The target was disease resistance RPP13-like protein 3 from Sesamum.

Target sequence: MGGIGKSTLPREVYNHVDVAARFECRAWAAVSREFNPKEIIKSLMLQLLDREEKREMLEIMEKSDLQNVKNMLHQQLQGKRYFIVLDDVWQEEAWESLTGAFPDEEAYIEM

Starting nanobody, numbered sequentially along the chain: QVQLVESGGALVQPGGSLRLSCAASGFTVRGRNARWYRQAPGKEREWVAGMYPKWRVNSYEDSVKGRFTISRDDARNTVYLQMNSLKPEDTAVYYCNVEYDRDYWGQGTQVTVSS

Here is the predicted structure of the unmutated complex.
């Protein structure tokens, strides 16, 4: 976490060619004040999936609780090097609600 | 060739249980998305439950969550819907849907919950 022009710094890092070369997948979620963990995961998944996978994912998420939705993101990221930005997440409880959604692997998560 | 056949629908009292079966022939159900739908008289067909192996997710419509369970037996090539604590509003024809090279549907099985 940089602490210098938060939205500007993470975006420049996110778009850098070295990040694209190092990580197999990347996604960026802009988090509003009214934090909704299912909507955050949905936004990330829409960036990580191809067209057919998106349609299936949206059907499932509408009918799934948060734990199932977290499992879907976990399965998508499992075994991959990923770079995830959770822009403007400043509440500890918001991050805690996402516990278990991100595999412990060669990963970068910026808040 | 490709066929889905539902069975197990019956007349039961409120609070009762039923298990619906969806036997597939012409392809294997393993690893494929499977869903149960139902249609009450005068209403549109509605989604009830789904099994999505890629995501390791089973999902349920809110009114059946905690009462219904979708499952699969690969050896019998059959998808199930276990229905517990049945209510009159569960009365419908139940349809199985399985994705293979396209969506396949069964003919339906009638469930009637009445005192």
């Amino acid at each position: 976490m940089g602490g210098i022009g938060k939205s500007t710094l993470p975006r420049e890092v996110y778009n850098h060619v070295d990040v694209a070369a190092r990580f197999e997948c990347r996604a960026w979620a802009a988090v509003s004040r009214e934090f909704n963990p299912k909507e955050i995961i949905k936004s990330l998944m829409l960036q990580l999936l191809d067209r057919e996978e998106k349609r299936e994912m949206l059907e499932i998420m509408e009918k799934s609780d948060l734990q199932n939705v977290k499992n879907m993101l976990h399965q998508q990221l499992q075994g991959k090097r990923y770079f995830i930005v959770l822009d403007d997440v400043w509440q500890e409880e918001a991050w805690e609600s996402l516990t278990g959604a991100f595999p412990d692997e060669e990963a970068y998560i910026e808040m | 060739q490709v066929q889905l056949v539902e069975s197990g629908g019956a007349l039961v009292q409120p609070g009762g249980s039923l298990r619906l079966s969806c036997a597939a022939s012409g392809f294997t159900v393993r690893g494929r998305n499977a869903r149960w739908y139902r249609q009450a008289p005068g209403k549109e067909r509605e989604w009830v439950a789904g099994m999505y192996p890629k995501w390791r997710v089973n999902s349920y419509e809110d009114s059946v969550k905690g009462r219904f369970t979708i499952s699969r037996d690969d050896a019998r090539n059959t998808v199930y819907l276990q229905m517990n604590s049945l209510k009159p509003e569960d009365t419908a024809v139940y349809y199985c849907n399985v994705e293979y090279d396209r969506d396949y549907w069964g003919q339906g099985t009638q469930v009637t919950v009445s005192s």

All structures and changes in binding described here were computational predictions, not laboratory measurements.

## Mutant 1: Y52S

In the Y52S mutant, predicted recognition of the target was poorer than in the starting design. Y52, in the binder's CDR2 loop, had rested against target I60, and with serine the binder could not be placed reliably. Serine was probably too short to cover this hydrophobic residue.

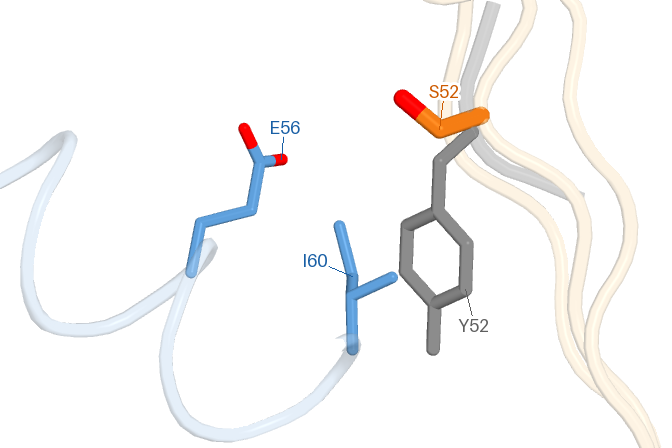
Y52S overlaid on the earlier pose, with the old side chain in gray, the new one in orange and target E56 and I60 in blue. Only one of the repeated predictions is pictured each time, with dashes for its possible hydrogen bonds; a bond that most other predictions lack is treated as absent in the text.

## Mutant 2: R32H

The R32H substitution seemed to do nothing to predicted binding and was not kept. Neither side chain at this CDR1 position made lasting contact with the target. A salt bridge between binder framework residue K65 and target D65 disappeared at no evident cost.

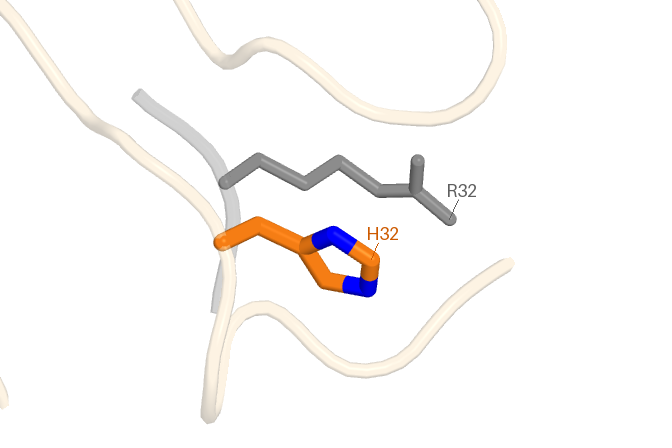
R32H, with no target residue near enough to be drawn.

## Mutant 3: W55I

Carrying W55I, the nanobody was predicted to bind more weakly than the starting design. W55 in CDR2 had lain against target M45, L49, I60 and M72 and hydrogen-bonded to E56. Isoleucine gave no dependable pose, suggesting that a smaller aliphatic group could not replace the broad indole ring.

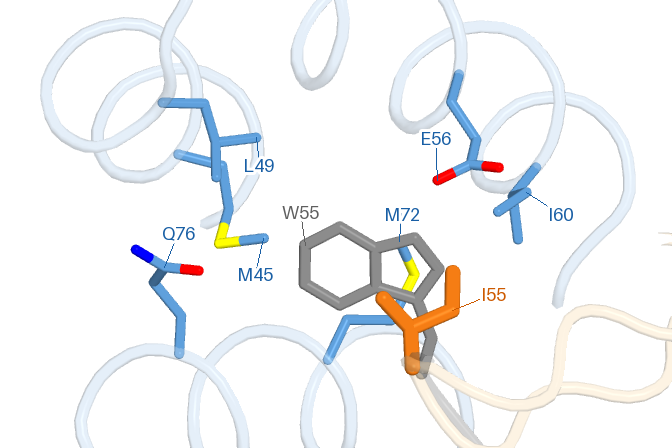
W55I overlaid on the earlier pose, with target M45, L49, E56, I60, M72 and Q76.

## Mutant 4: S59Y

According to the model, S59Y likely diminished binding. S59 in CDR2 had formed a hydrogen bond with target S64, and the mutant had no well-defined binding mode. Tyrosine may have been too bulky for this close polar contact.

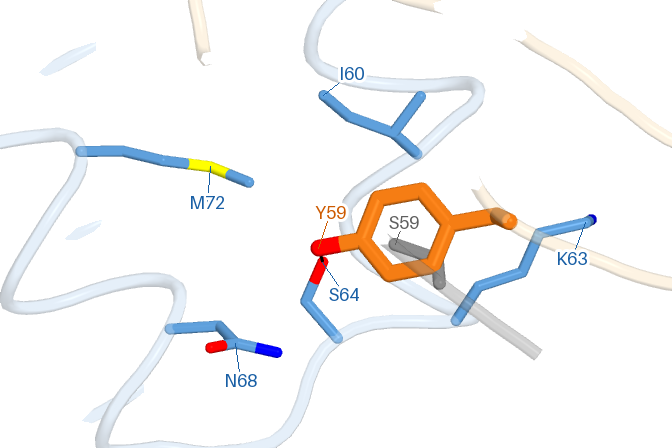
S59Y with target I60, K63, S64, N68 and M72.

## Mutant 5: W55H

In the W55H mutant, computed recognition of the target was poorer, and no reliable complex emerged. Histidine retained an aromatic ring and a hydrogen-bond donor, but presumably covered too little of the target's hydrophobic patch around M45 and M72.

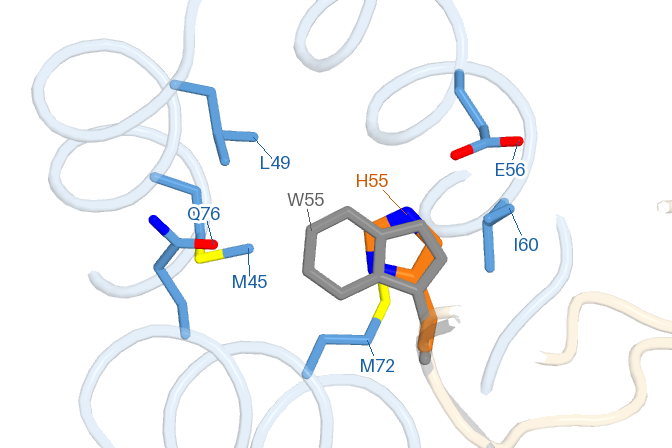
W55H overlaid on the earlier pose, with target M45, L49, E56, I60, M72 and Q76.

## Mutant 6: N33Y+Y52R

The N33Y+Y52R pair seemed to hurt predicted binding. N33 in CDR1 had hydrogen-bonded to target E56, while binder Y52 had covered target I60. The mutant's placement was uncertain, and either the added bulk at 33 or the new charge at 52 could have been responsible.

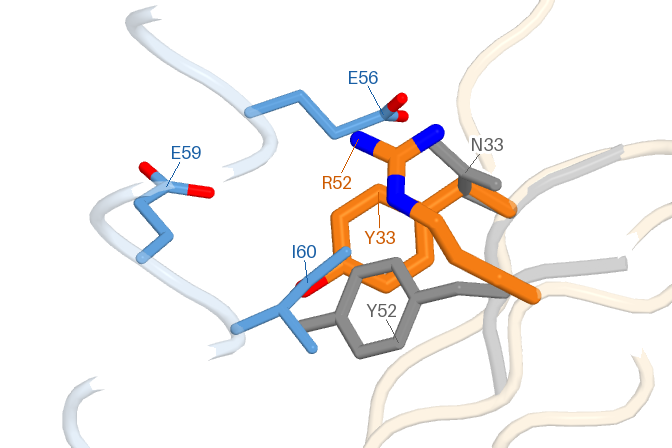
N33Y+Y52R overlaid on the earlier pose, with target E56, E59 and I60.

## Mutant 7: N58D

Carrying N58D, the nanobody was expected to bind about as well as the starting design, which remained the best design so far. This CDR2 residue hydrogen-bonded to target N68 through the backbone both before and after, which probably explained the tolerance. The salt bridge from binder K65 to target D65 was again lost.

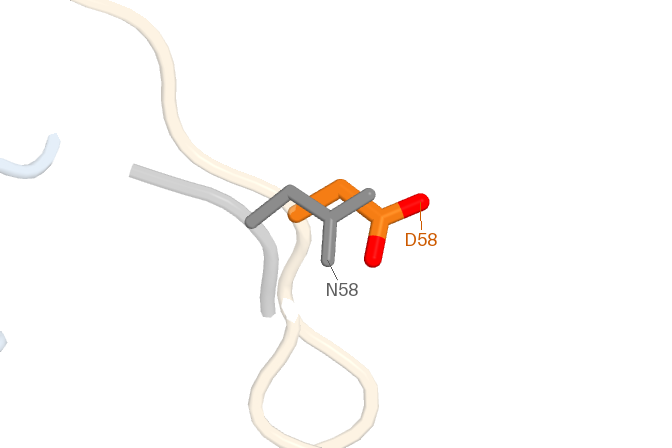
N58D, with no target residue close enough to be shown.

## Mutant 8: K54R

The model indicated that K54R likely enhanced binding, and the mutant became the best design so far. K54 in CDR2 had formed a salt bridge with target E53. Arginine kept that bridge, lay against E53 and added a hydrogen bond to target Q76, although binder W55 lost contact with target I60. The longer reach and multiple donors of the guanidinium group plausibly let it serve two partners.

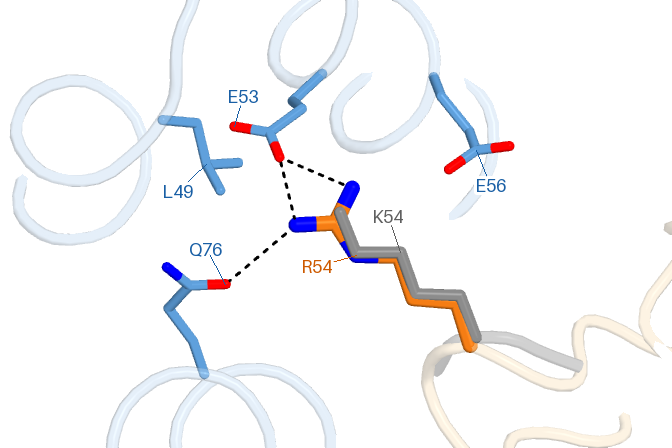
K54R with target L49, E53, E56 and Q76.

## Mutant 9: R35E+R54I

In the R35E+R54I mutant, predicted recognition was far poorer than in the K54R design, and no trustworthy pose was found. R35 in CDR1 had formed a salt bridge with target E59, and binder R54 had engaged target E53 and Q76. Reversing one positive charge and removing another probably suited this acidic surface badly, but the two effects could not be separated.

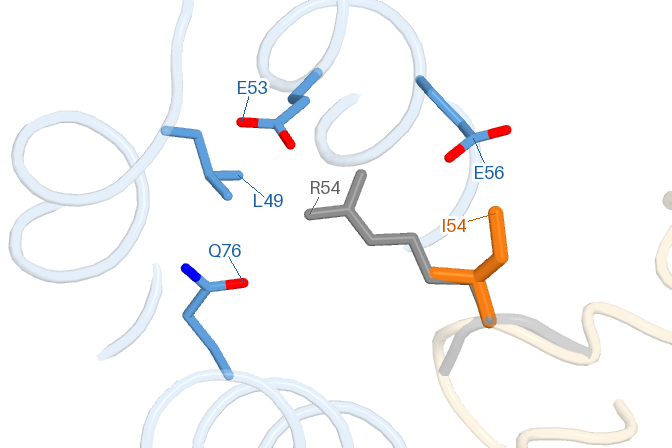
R54I overlaid on the earlier pose, with target L49, E53, E56 and Q76.

## Mutant 10: V57I

The V57I substitution seemed to help predicted binding and was carried forward with K54R. Valine at this CDR2 position had touched only target N68, whereas isoleucine also reached M72, so one extra carbon apparently improved the hydrophobic fit. Nearby, binder S59 gained a hydrogen bond to target N68 and recovered the one to S64 seen at the start.

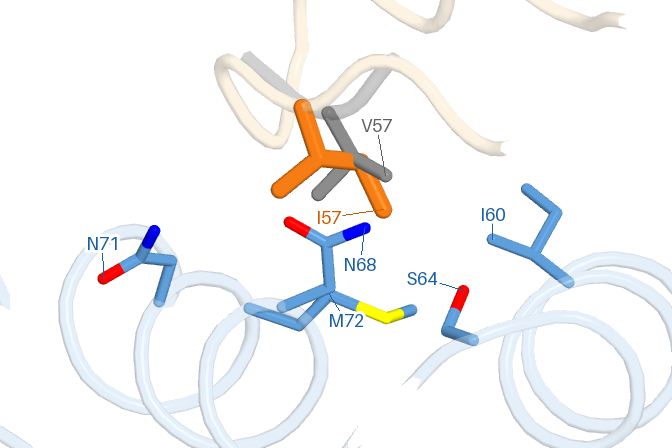
V57I with target I60, S64, N68, N71 and M72.

## Mutant 11: W55F

Carrying W55F, the nanobody was predicted to bind far more weakly than the best design so far. Phenylalanine kept tryptophan's contacts with target M45, L49 and M72 and added M57, but the binder shifted. Hydrogen bonds from binder N33, R56 and N58 to target E56, Q75 and N68, respectively, were lost. The smaller, nonpolar ring may have settled into the patch at the expense of these surrounding bonds.

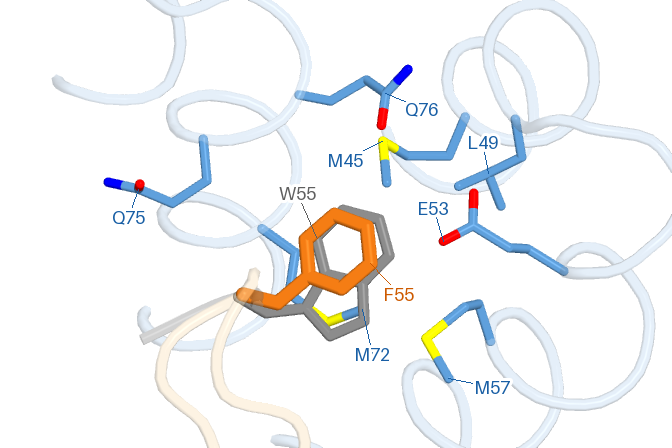
W55F with target M45, L49, E53, M57, M72, Q75 and Q76.

## Mutant 12: R35D

From the modelling, R35D likely enhanced binding, and it was retained alongside K54R and V57I. By this stage binder R35 had no stable partner, whereas aspartate formed a salt bridge with target K63, the probable source of the gain. Elsewhere, binder W55 picked up contacts with target M57 and I60, and binder R56 lost its hydrogen bond to target Q75.

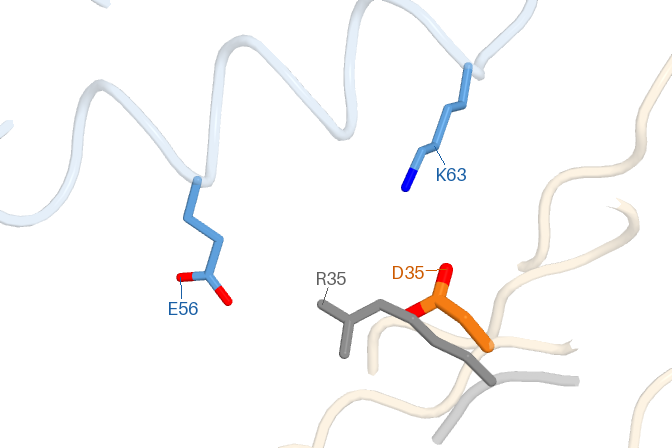
R35D with target E56 and K63.

## Mutant 13: W55Y+E99N

In the W55Y+E99N mutant, predicted recognition was better, and both substitutions joined the best design so far. Tyrosine preserved tryptophan's contacts with target M45, I60 and M72, though not M57. E99 in CDR3 had sat near the like-charged target E56, whereas the neutral asparagine made no persistent contact. Binder R54 gained a salt bridge to target E56 and close contact with E53. Relief of charge repulsion was a plausible explanation, but neither substitution was tested alone.

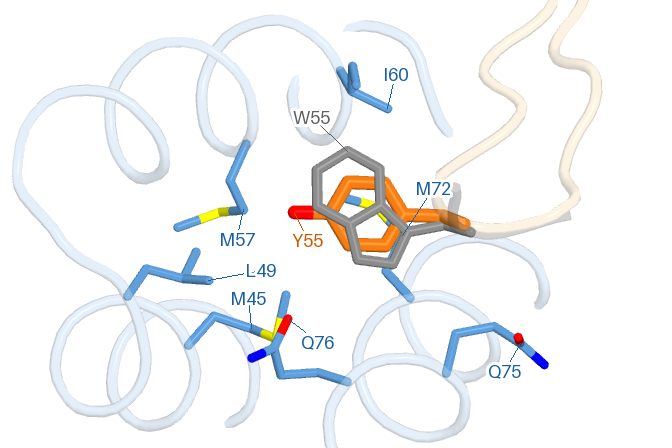
W55Y with target M45, L49, M57, I60, M72, Q75 and Q76.

## Mutant 14: I57F

The I57F substitution seemed to hurt predicted binding severely. Phenylalanine still touched target M72 but met N71 in place of N68. Binder R54 lost its bonds to target E56 and Q76, while binder Y55 traded target M45 for E56 and M57. The ring was probably too large to fit without displacing its CDR2 neighbours.

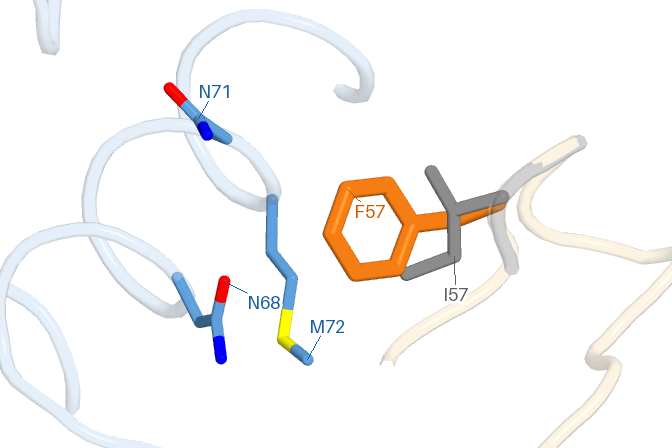
I57F with target N68, N71 and M72, the previous binder overlaid on the new pose.

## Mutant 15: Y55M

Carrying Y55M, the nanobody was expected to bind much more weakly than the best design so far. Methionine retained contact with target M72 and gained M57 and a backbone hydrogen bond to Q75, but gave up M45 and I60. Binder R54 also lost its packing against target E53 and its bond to Q76. A flexible chain apparently anchored the loop less well than the tyrosine ring.

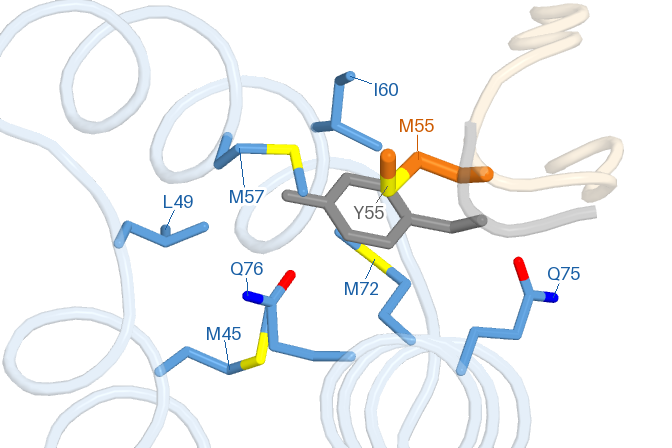
Y55M with target M45, L49, M57, I60, M72, Q75 and Q76.

## Mutant 16: Y55F

According to the model, Y55F likely diminished binding by a large margin. Without its hydroxyl, the ring kept contact with target I60 but exchanged M45 and M72 for M57. Binder R54 lost its bond to target Q76, and binder I57 and N58 both lost hold of target N68. Binder Y52 gained a hydrogen bond to target K63, but binder D62 approached the like-charged target D65. The hydroxyl may have helped orient the ring, although it had shown no hydrogen bond to the target that would explain its importance.

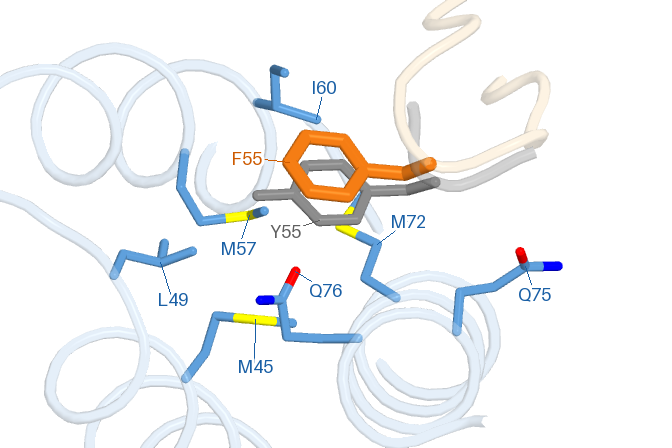
Y55F with target M45, L49, M57, I60, M72, Q75 and Q76.

## Mutant 17: Y52M

In the Y52M mutant, computed recognition was far poorer than in the best design so far. Binder Y52 had still rested on target I60, and methionine left the complex without a convincing pose. Together with Y52S, this suggested that the position needed tyrosine's ring or hydroxyl as part of a large, rigid side chain.

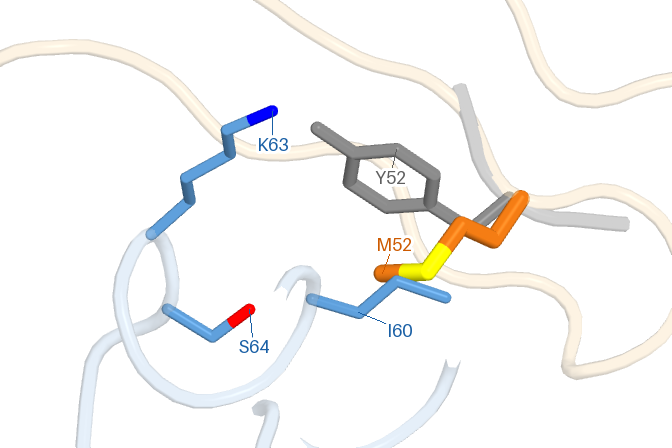
Y52M overlaid on the earlier pose, with target I60, K63 and S64.

## Final design

The best design overall carried R35D+K54R+W55Y+V57I+E99N. It was predicted to bind far better than the starting nanobody, and its interface was modelled with confidence.

Final sequence: QVQLVESGGALVQPGGSLRLSCAASGFTVRGRNADWYRQAPGKEREWVAGMYPRYRINSYEDSVKGRFTISRDDARNTVYLQMNSLKPEDTAVYYCNVNYDRDYWGQGTQVTVSS

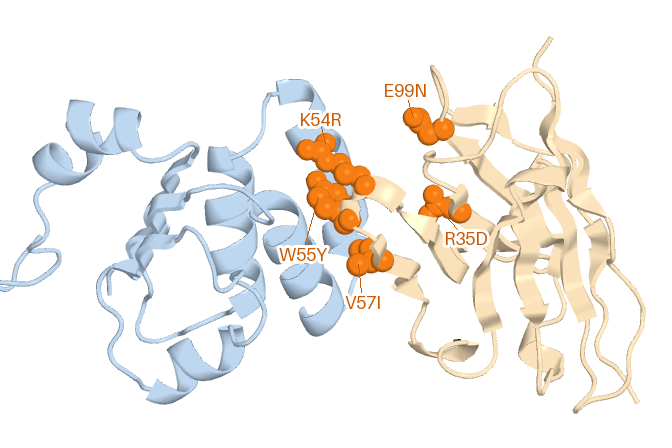
The final complex, with the target in pale blue, the binder in pale orange and side chains that differ from the start as orange spheres.

## What the predictions favored

The predictions favored an interface carried by CDR2, with a hydrophobic centre on target M45, I60 and M72. Binder position 55 did best with a large aromatic ring bearing a polar group, either tyrosine or tryptophan. Tyrosine was preferred at 52, and isoleucine fitted 57 better than valine or phenylalanine.

Around this centre, the predictions favored complementary charges and hydrogen bonds: arginine at binder position 54 for target E53, E56 and Q76, aspartate at 35 for target K63, and a small polar serine at 59 for target S64 and N68. A neutral residue at binder position 99 also appeared suitable, although it was tested only with W55Y. Binder positions 32 and 58 each tolerated the one substitution tried.

The predictions argued against small, flexible or wholly nonpolar replacements at binder positions 52 and 55, and against bulky rings at 57 and 59. Even substitutions that made new hydrophobic contacts fared poorly when several surrounding polar bonds were lost with them.